A phenylalanine on a helix marks this site on a nucleotidyltransferase domain-containing protein from unclassified Caldilineaceae. Beside it lie a valine- and proline-bearing loop and several aspartates. The binder is a nanobody, numbered sequentially along its chain. Every structure and outcome here is a computed prediction, not a laboratory measurement.

Target: MPFDTSVLDEAIERRSKRLEEERKRLFAQTISLLDKHSCHFGIRSAYIFGSLAQPRRFREHSDVDIAIETSRPELLTEAIGRFSSLLERDVDLVDLSVVPFADRIRREGVPWTPKSS

Starting binder: EVQLQASGGGLVQAGGSLRLSCAASGRISRRSMLAWFRQAPGKEREFVTAIMWRKDITSYTDSVKGRFTISRDNAKNTVYLEMNSLKPEDTAVYYCATGDYTSSVSGDWYNAFKYWGQGTQVTVSS

Structure prediction before any mutation:
């Protein structure tokens, strides 16, 4: 047997564990940014969706996908840029009022709401 | 700039099937959504279905759920509409359109679809 599959299996498991650890860290960072900046950007509620919201589906190049209900949609492009810069990763902010996907995203996403003042 | 070409329309008996294609030329951003709309004679254009270009998120109007399926092939820059169990009320010109779900400030999601293809006629005889 010229190749030991146990070494490859361990390498695959180690990489998977690092990616899942990064997913959890990035998820927490995303929550923190929403907590800190939602008032400024008028974000009334959000849903984290896509691979960031799904255990073991996060990949090295995955986007941060957030759907929002916002009172200030004119700030959406600025918010995308701010969050992308702070997370050092591509961010999609999806305004639920301008897409035909709202029901599905609300069903499948992880909800976030502002903390009560 | 994106140019869209819809094809695959035709005449079919009620209960039949058709598959429409929408081929895109030009740049489709990763934040794009593609949709099918239709317009019957004397009626306003209406939404049928949409899909996000880089994510497996779809939406369907109620009257086509379970009968129509939207899909995409990113390598071919193409979306498809598979229409089954066709009814005479599905008779319309079908249009594909694309828009960016991160650029609109209007709050009317129909306005997010900025690029439209030529339509393809679907006629369902009873």
């Amino acid at each position: 047997m010229p190749f030991d599959t146990s070494v490859l299996d361990e390498a695959i498991e180690r990489r998977s564990k690092r990616l899942e650890e990064e997913r959890k860290r990035l998820f927490a960072q995303t929550i923190s940014l929403l907590d800190k900046h939602s008032c400024h950007f008028g974000i009334r509620s959000a849903y984290i969706f896509g691979s960031l919201a799904q255990p073991r589906r996060f990949r090295e190049h995955s986007d941060v996908d957030i759907a929002i209900e916002t009172s200030r949609p004119e700030l959406l492009t600025e918010a995308i840029g701010r969050f992308s810069s702070l997370l050092e990763r591509d961010v999609d902010l999806v305004d639920l009022s301008v897409v035909p996907f709202a029901d599905r995203i609300r069903r499948e996403g992880v909800p976030w709401t502002p903390k009560s003042s | 700039e994106v140019q869209l070409q819809a094809s695959g329309g035709g005449l079919v008996q009620a209960g039949g099937s058709l598959r429409l294609s929408c081929a895109a030329s030009g740049r489709i951003s990763r934040r794009s959504m593609l949709a099918w709309f239709r317009q019957a004679p004397g009626k306003e254009r209406e939404f049928v279905t949409a899909i996000m270009w880089r994510k497996d998120i779809t939406s369907y109007t109620d009257s086509v759920k379970g009968r129509f399926t939207i899909s995409r092939d990113n390598a071919k820059n193409t979306v498809y509409l598979e229409m089954n169990s066709l009814k005479p009320e599905d008779t319309a010109v079908y249009y594909c359109a694309t828009g960016d779900y991160t650029s609109s400030v209007s709050g009317d999601w129909y306005n997010a679809f900025k690029y439209w293809g030529q339509g393809t006629q679907v006629t369902v005889s009873s």

Each variant is compared with the baseline, the best design so far.

## Variant 1

Problem: Would you expect I to F at position 57 and Y to T at position 101 to help engagement?

Solution: Yes, they should, and both enter the baseline. In CDR2, F57 keeps isoleucine's contacts with target F101 and R104 and adds F49 and I105, plausibly filling a hydrophobic patch better. In CDR3, T101 gives up a hydrogen bond to target D92 but gains a backbone one with D95. Neither substitution is tested alone.

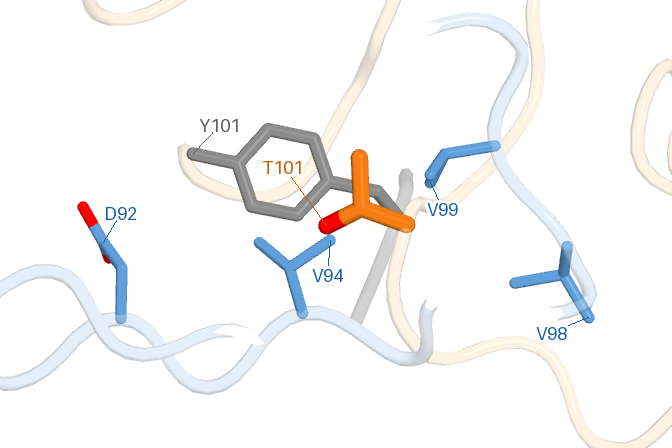
Y to T at position 101 near target D92, V94 and V99, with the old side chain gray, the new orange and target residues blue. Only one of the repeated predictions is pictured each time, with dashes for its possible hydrogen bonds; only those that persist from model to model count as bonds in the text.

## Variant 2

Problem: Do F to I at position 57, D to S at position 108 and A to S at position 112 enhance affinity?

Solution: No, predicted affinity is comparable, so the baseline stays. I57 loses target R104 and I105, while CDR3's S112 gains a hydrogen bond to the target V98 backbone. These effects may cancel.

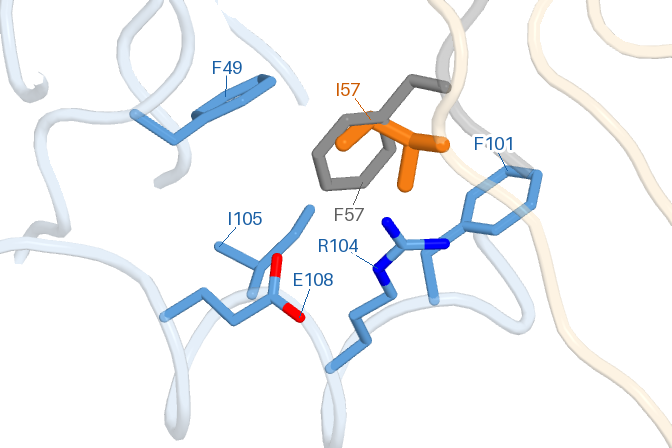
F to I at position 57 near target F49, F101, R104 and I105.

## Variant 3

Problem: Are A to M at position 50 and W to K at position 109 an upgrade or a downgrade?

Solution: A large predicted downgrade. CDR2's M50 still meets target F101, but K109 in CDR3 abandons tryptophan's hold on target V98, V99 and P100. A flexible, charged side chain probably suits that nonpolar loop poorly.

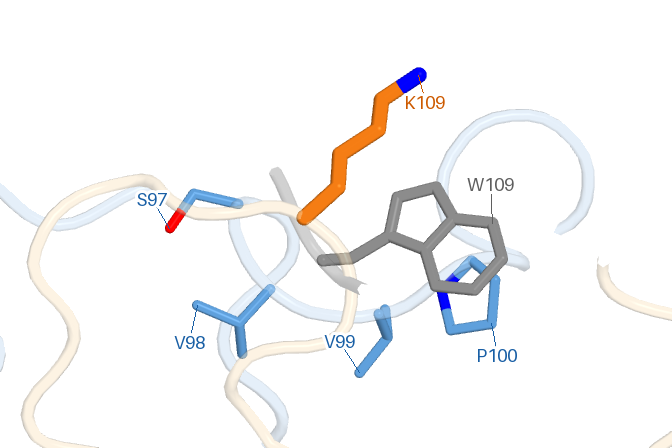
W to K at position 109 near target V98, V99 and P100.

## Variant 4

Problem: Assess whether F to W at position 57, T to A at position 58 and S to T at position 59 damage binding.

Solution: They do; predicted binding suffers. Yet W57 additionally reaches target E108, and A58 keeps the backbone hydrogen bond to target R104. T59 trades a hydrogen bond to target P100 for nonpolar contact. The contacts identify no clear culprit.

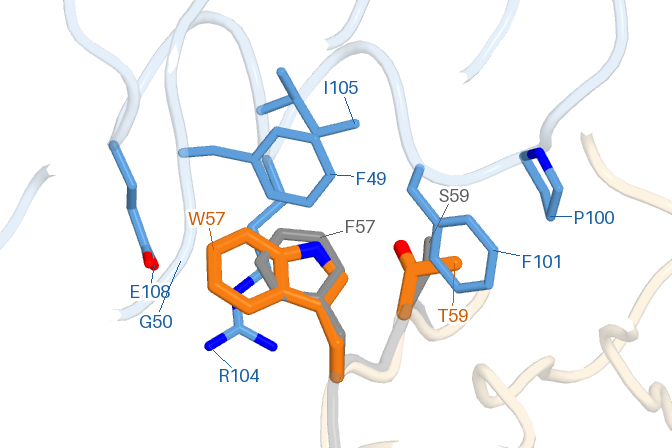
F to W at position 57 and S to T at position 59 near target F49, P100 and F101.

## Variant 5

Problem: Do F to S at position 57 and T to M at position 102 make a better binder?

Solution: No, a far worse one is predicted. Small, polar S57 only grazes the patch that phenylalanine covers, the likely cost. CDR3's M102 reaches target I80 as well as L76, without rescuing the variant.

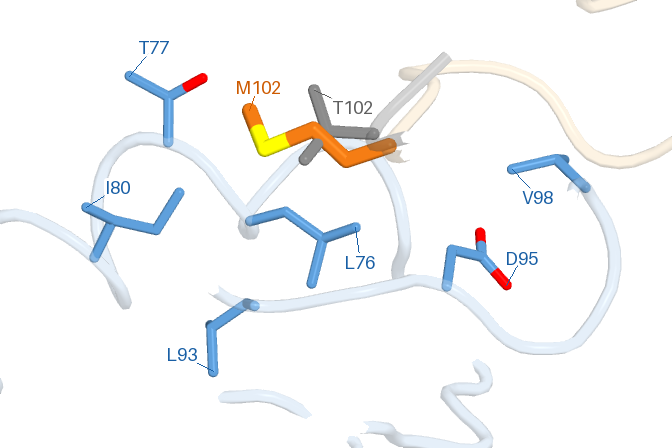
T to M at position 102 near target L76 and I80.

## Variant 6

Problem: Would you expect K to Y at position 55 and S to L at position 103 to help engagement?

Solution: No, they should hinder it greatly. The binder cannot be placed reliably, so its new contacts are unknown. Neutral tyrosine cannot make the salt bridges from CDR2's K55 to target D65 and D92, a plausible cause. S103 has only marginal contact to lose.

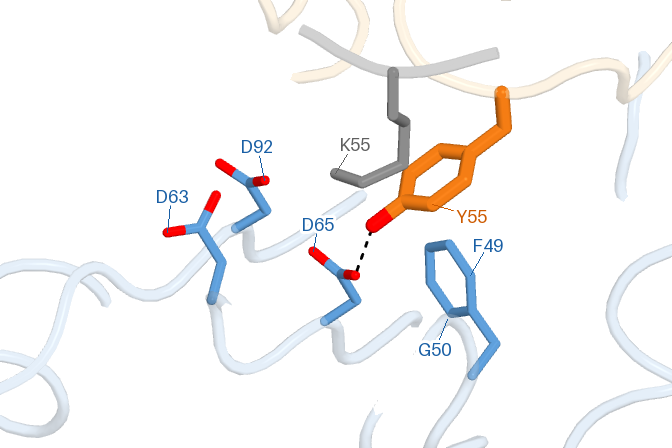
K to Y at position 55 near target D63, D65 and D92.

## Variant 7

Problem: Do F to W at position 57 and T to V at position 58 enhance affinity?

Solution: No, predicted affinity is diminished. W57 meets the same target residues as phenylalanine, while V58 loses the backbone hydrogen bond to target R104. Both tryptophan variants fall short, suggesting excess bulk, though both also replace T58.

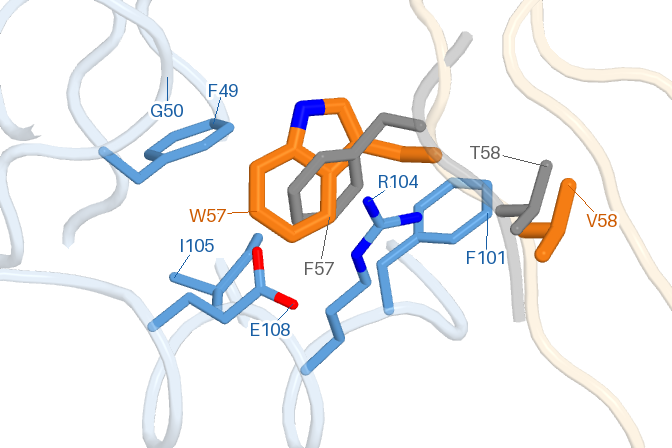
F to W at position 57 and T to V at position 58 near target F49, F101 and R104.

## Variant 8

Problem: Are T to Y at position 101 and F to R at position 113 an upgrade or a downgrade?

Solution: A large predicted downgrade. Y101 trades target V99 for D92, CDR3's R113 loses phenylalanine's contact with target P100, and the binder shifts. Removing a ring from against proline may unseat it, though the tyrosine could contribute.

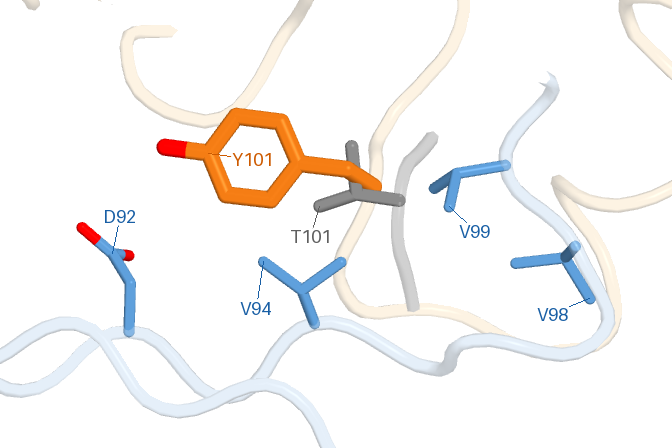
T to Y at position 101 near target D92, V94 and V99.

## Variant 9

Problem: Assess whether M to F at position 33, D to Q at position 56 and S to F at position 103 damage binding.

Solution: They do; modelled binding suffers. CDR1's F33 retains target V99, P100 and F101, while Q56 and F103 make little or no contact. The backbone hydrogen bond from binder T101 to target D95 disappears, perhaps disturbed by the added bulk.

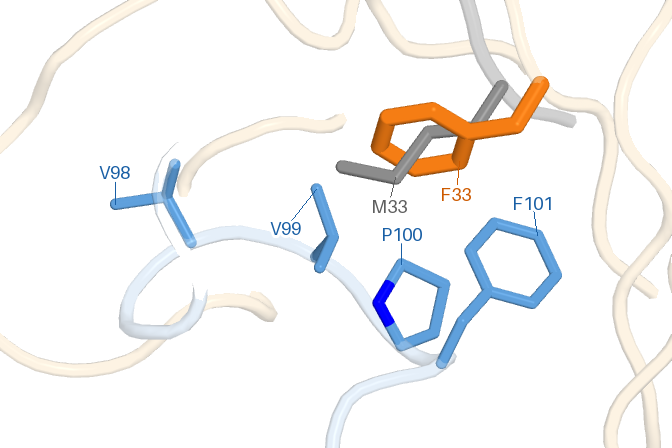
M to F at position 33 near target V99, P100 and F101.

## Variant 10

Problem: Do S to T at position 59 and Y to E at position 110 make a better binder?

Solution: Yes, by prediction, and both join the baseline. T59 exchanges the hydrogen bond to target P100 for nonpolar contact, which its extra methyl group may favor. Position 110 has no stable contact either way. Since T59 also appears in the unfavorable variant 4, credit remains uncertain.

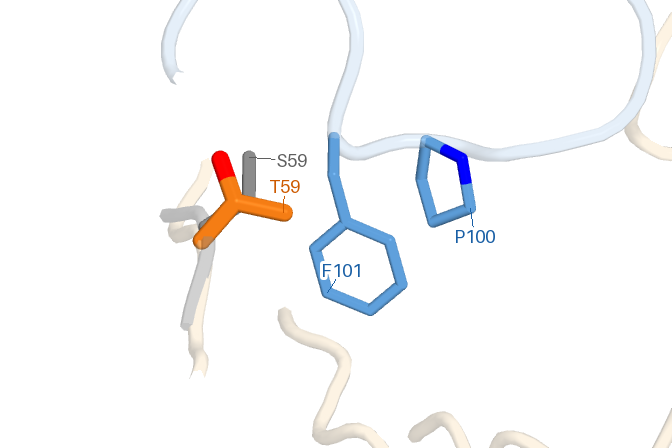
S to T at position 59 near target P100 and F101.

## Variant 11

Problem: Would you expect F to E at position 57 and T to A at position 59 to help engagement?

Solution: No, they should hinder it greatly. A59 keeps its partners, but E57 loses target R104 and I105 and puts a charge against target F49 and F101, probably a costly mismatch. Binder R54 also loses salt bridges to target D63 and D90.

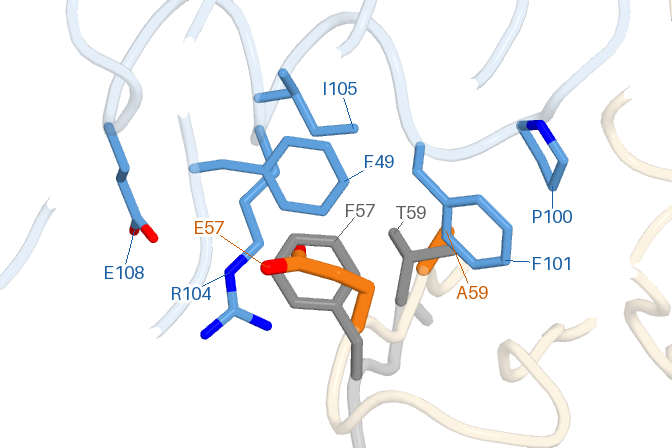
F to E at position 57 and T to A at position 59 near target F49, P100 and F101.

## Variant 12

Problem: Do R to L at position 31 and W to V at position 109 enhance affinity?

Solution: No, computed affinity is diminished. CDR1's L31 only brushes target I80, which arginine lies against. V109 keeps target P100 but loses V98 and V99, apparently too small to span the loop.

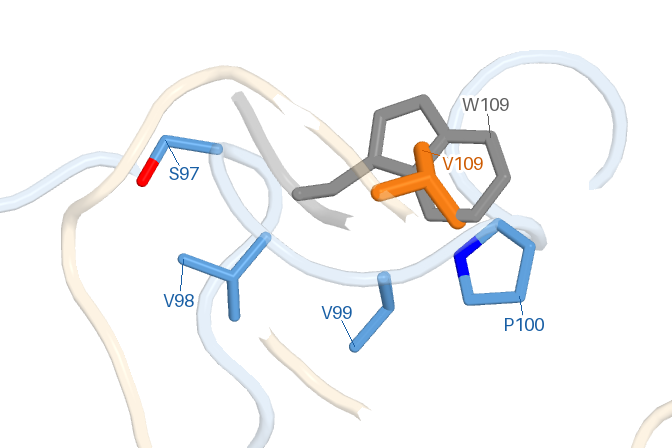
W to V at position 109 near target V98, V99 and P100.

## Variant 13

Problem: Are R to A at position 31 and F to N at position 57 an upgrade or a downgrade?

Solution: A large predicted downgrade. A31 loses target I80, and N57 retains only target F49. Once more, a polar residue at position 57 seems a poor match for the hydrophobic patch.

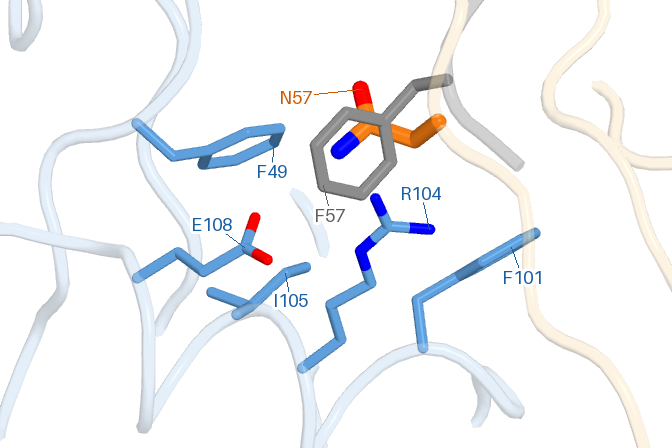
F to N at position 57 near target F49, F101, R104 and I105.

## Variant 14

Problem: Assess whether S to R at position 103, D to S at position 108 and A to S at position 112 damage binding.

Solution: They don't; predicted binding improves, and all enter the baseline. S112 again donates a hydrogen bond to the target V98 backbone, this time with F57 intact. R103 and S108 make little or no contact, though their positive shift in charge might suit the target's aspartates.

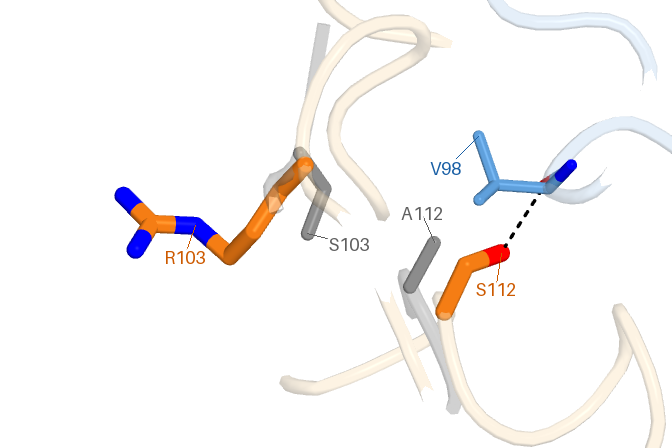
A to S at position 112 and S to R at position 103 near target V98.

## Variant 15

Problem: Do F to P at position 57, T to E at position 59 and D to E at position 100 make a better binder?

Solution: No, a worse one is predicted. P57 loses target R104 and I105, and E59 sets a charge against target P100 and F101; either could hurt. CDR3's E100, like the aspartate, only skims target V98.

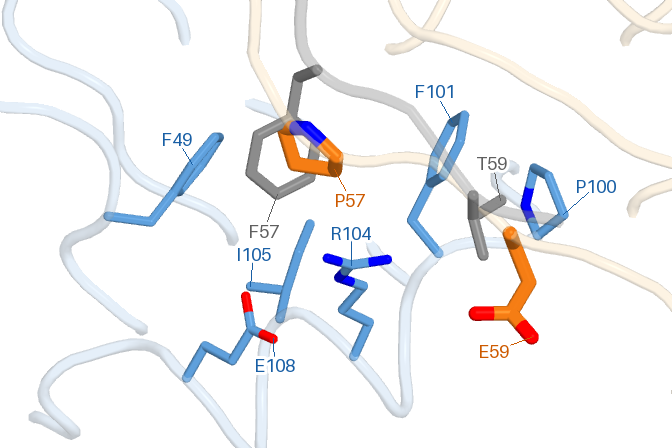
F to P at position 57 and T to E at position 59 near target F49, P100 and F101.

## What the target wants

The best design is variant 14, predicted to bind far better than the start, with a confidently modelled interface. It carries the substitutions of variants 1, 10 and 14.

Final binder: EVQLQASGGGLVQAGGSLRLSCAASGRISRRSMLAWFRQAPGKEREFVTAIMWRKDFTTYTDSVKGRFTISRDNAKNTVYLEMNSLKPEDTAVYYCATGDTTRSVSGSWENSFKYWGQGTQVTVSS

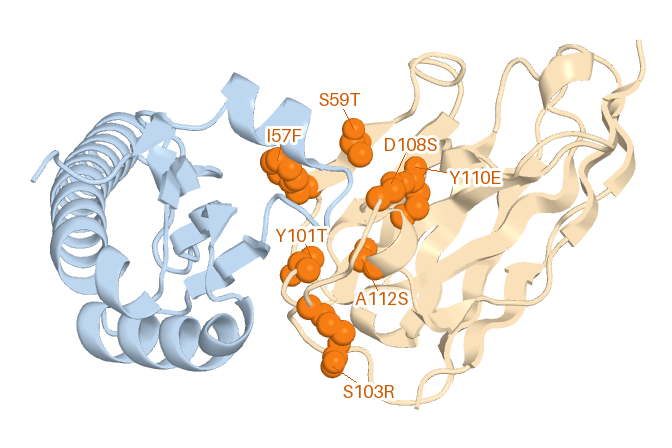
The final complex, target pale blue and binder pale orange, with side chains that differ from the start as orange spheres.

The predictions favor a hydrophobic center with a positive edge. Binder F57 covers target F49, F101, R104 and I105, while binder M33, W109 and F113 gather around target P100 and its loop. Small hydroxyl-bearing residues suit binder positions 59, 101 and 112, with T101 and S112 hydrogen-bonding to the target backbone. Binder R30, R54 and K55 supply positive charge for the target's aspartates.

The predictions disfavor polar residues or proline at binder position 57, and possibly tryptophan too. They also argue against giving up the rings at 109 and 113 or the charge at 55. Because substitutions always come in groups, each of these preferences is an inference.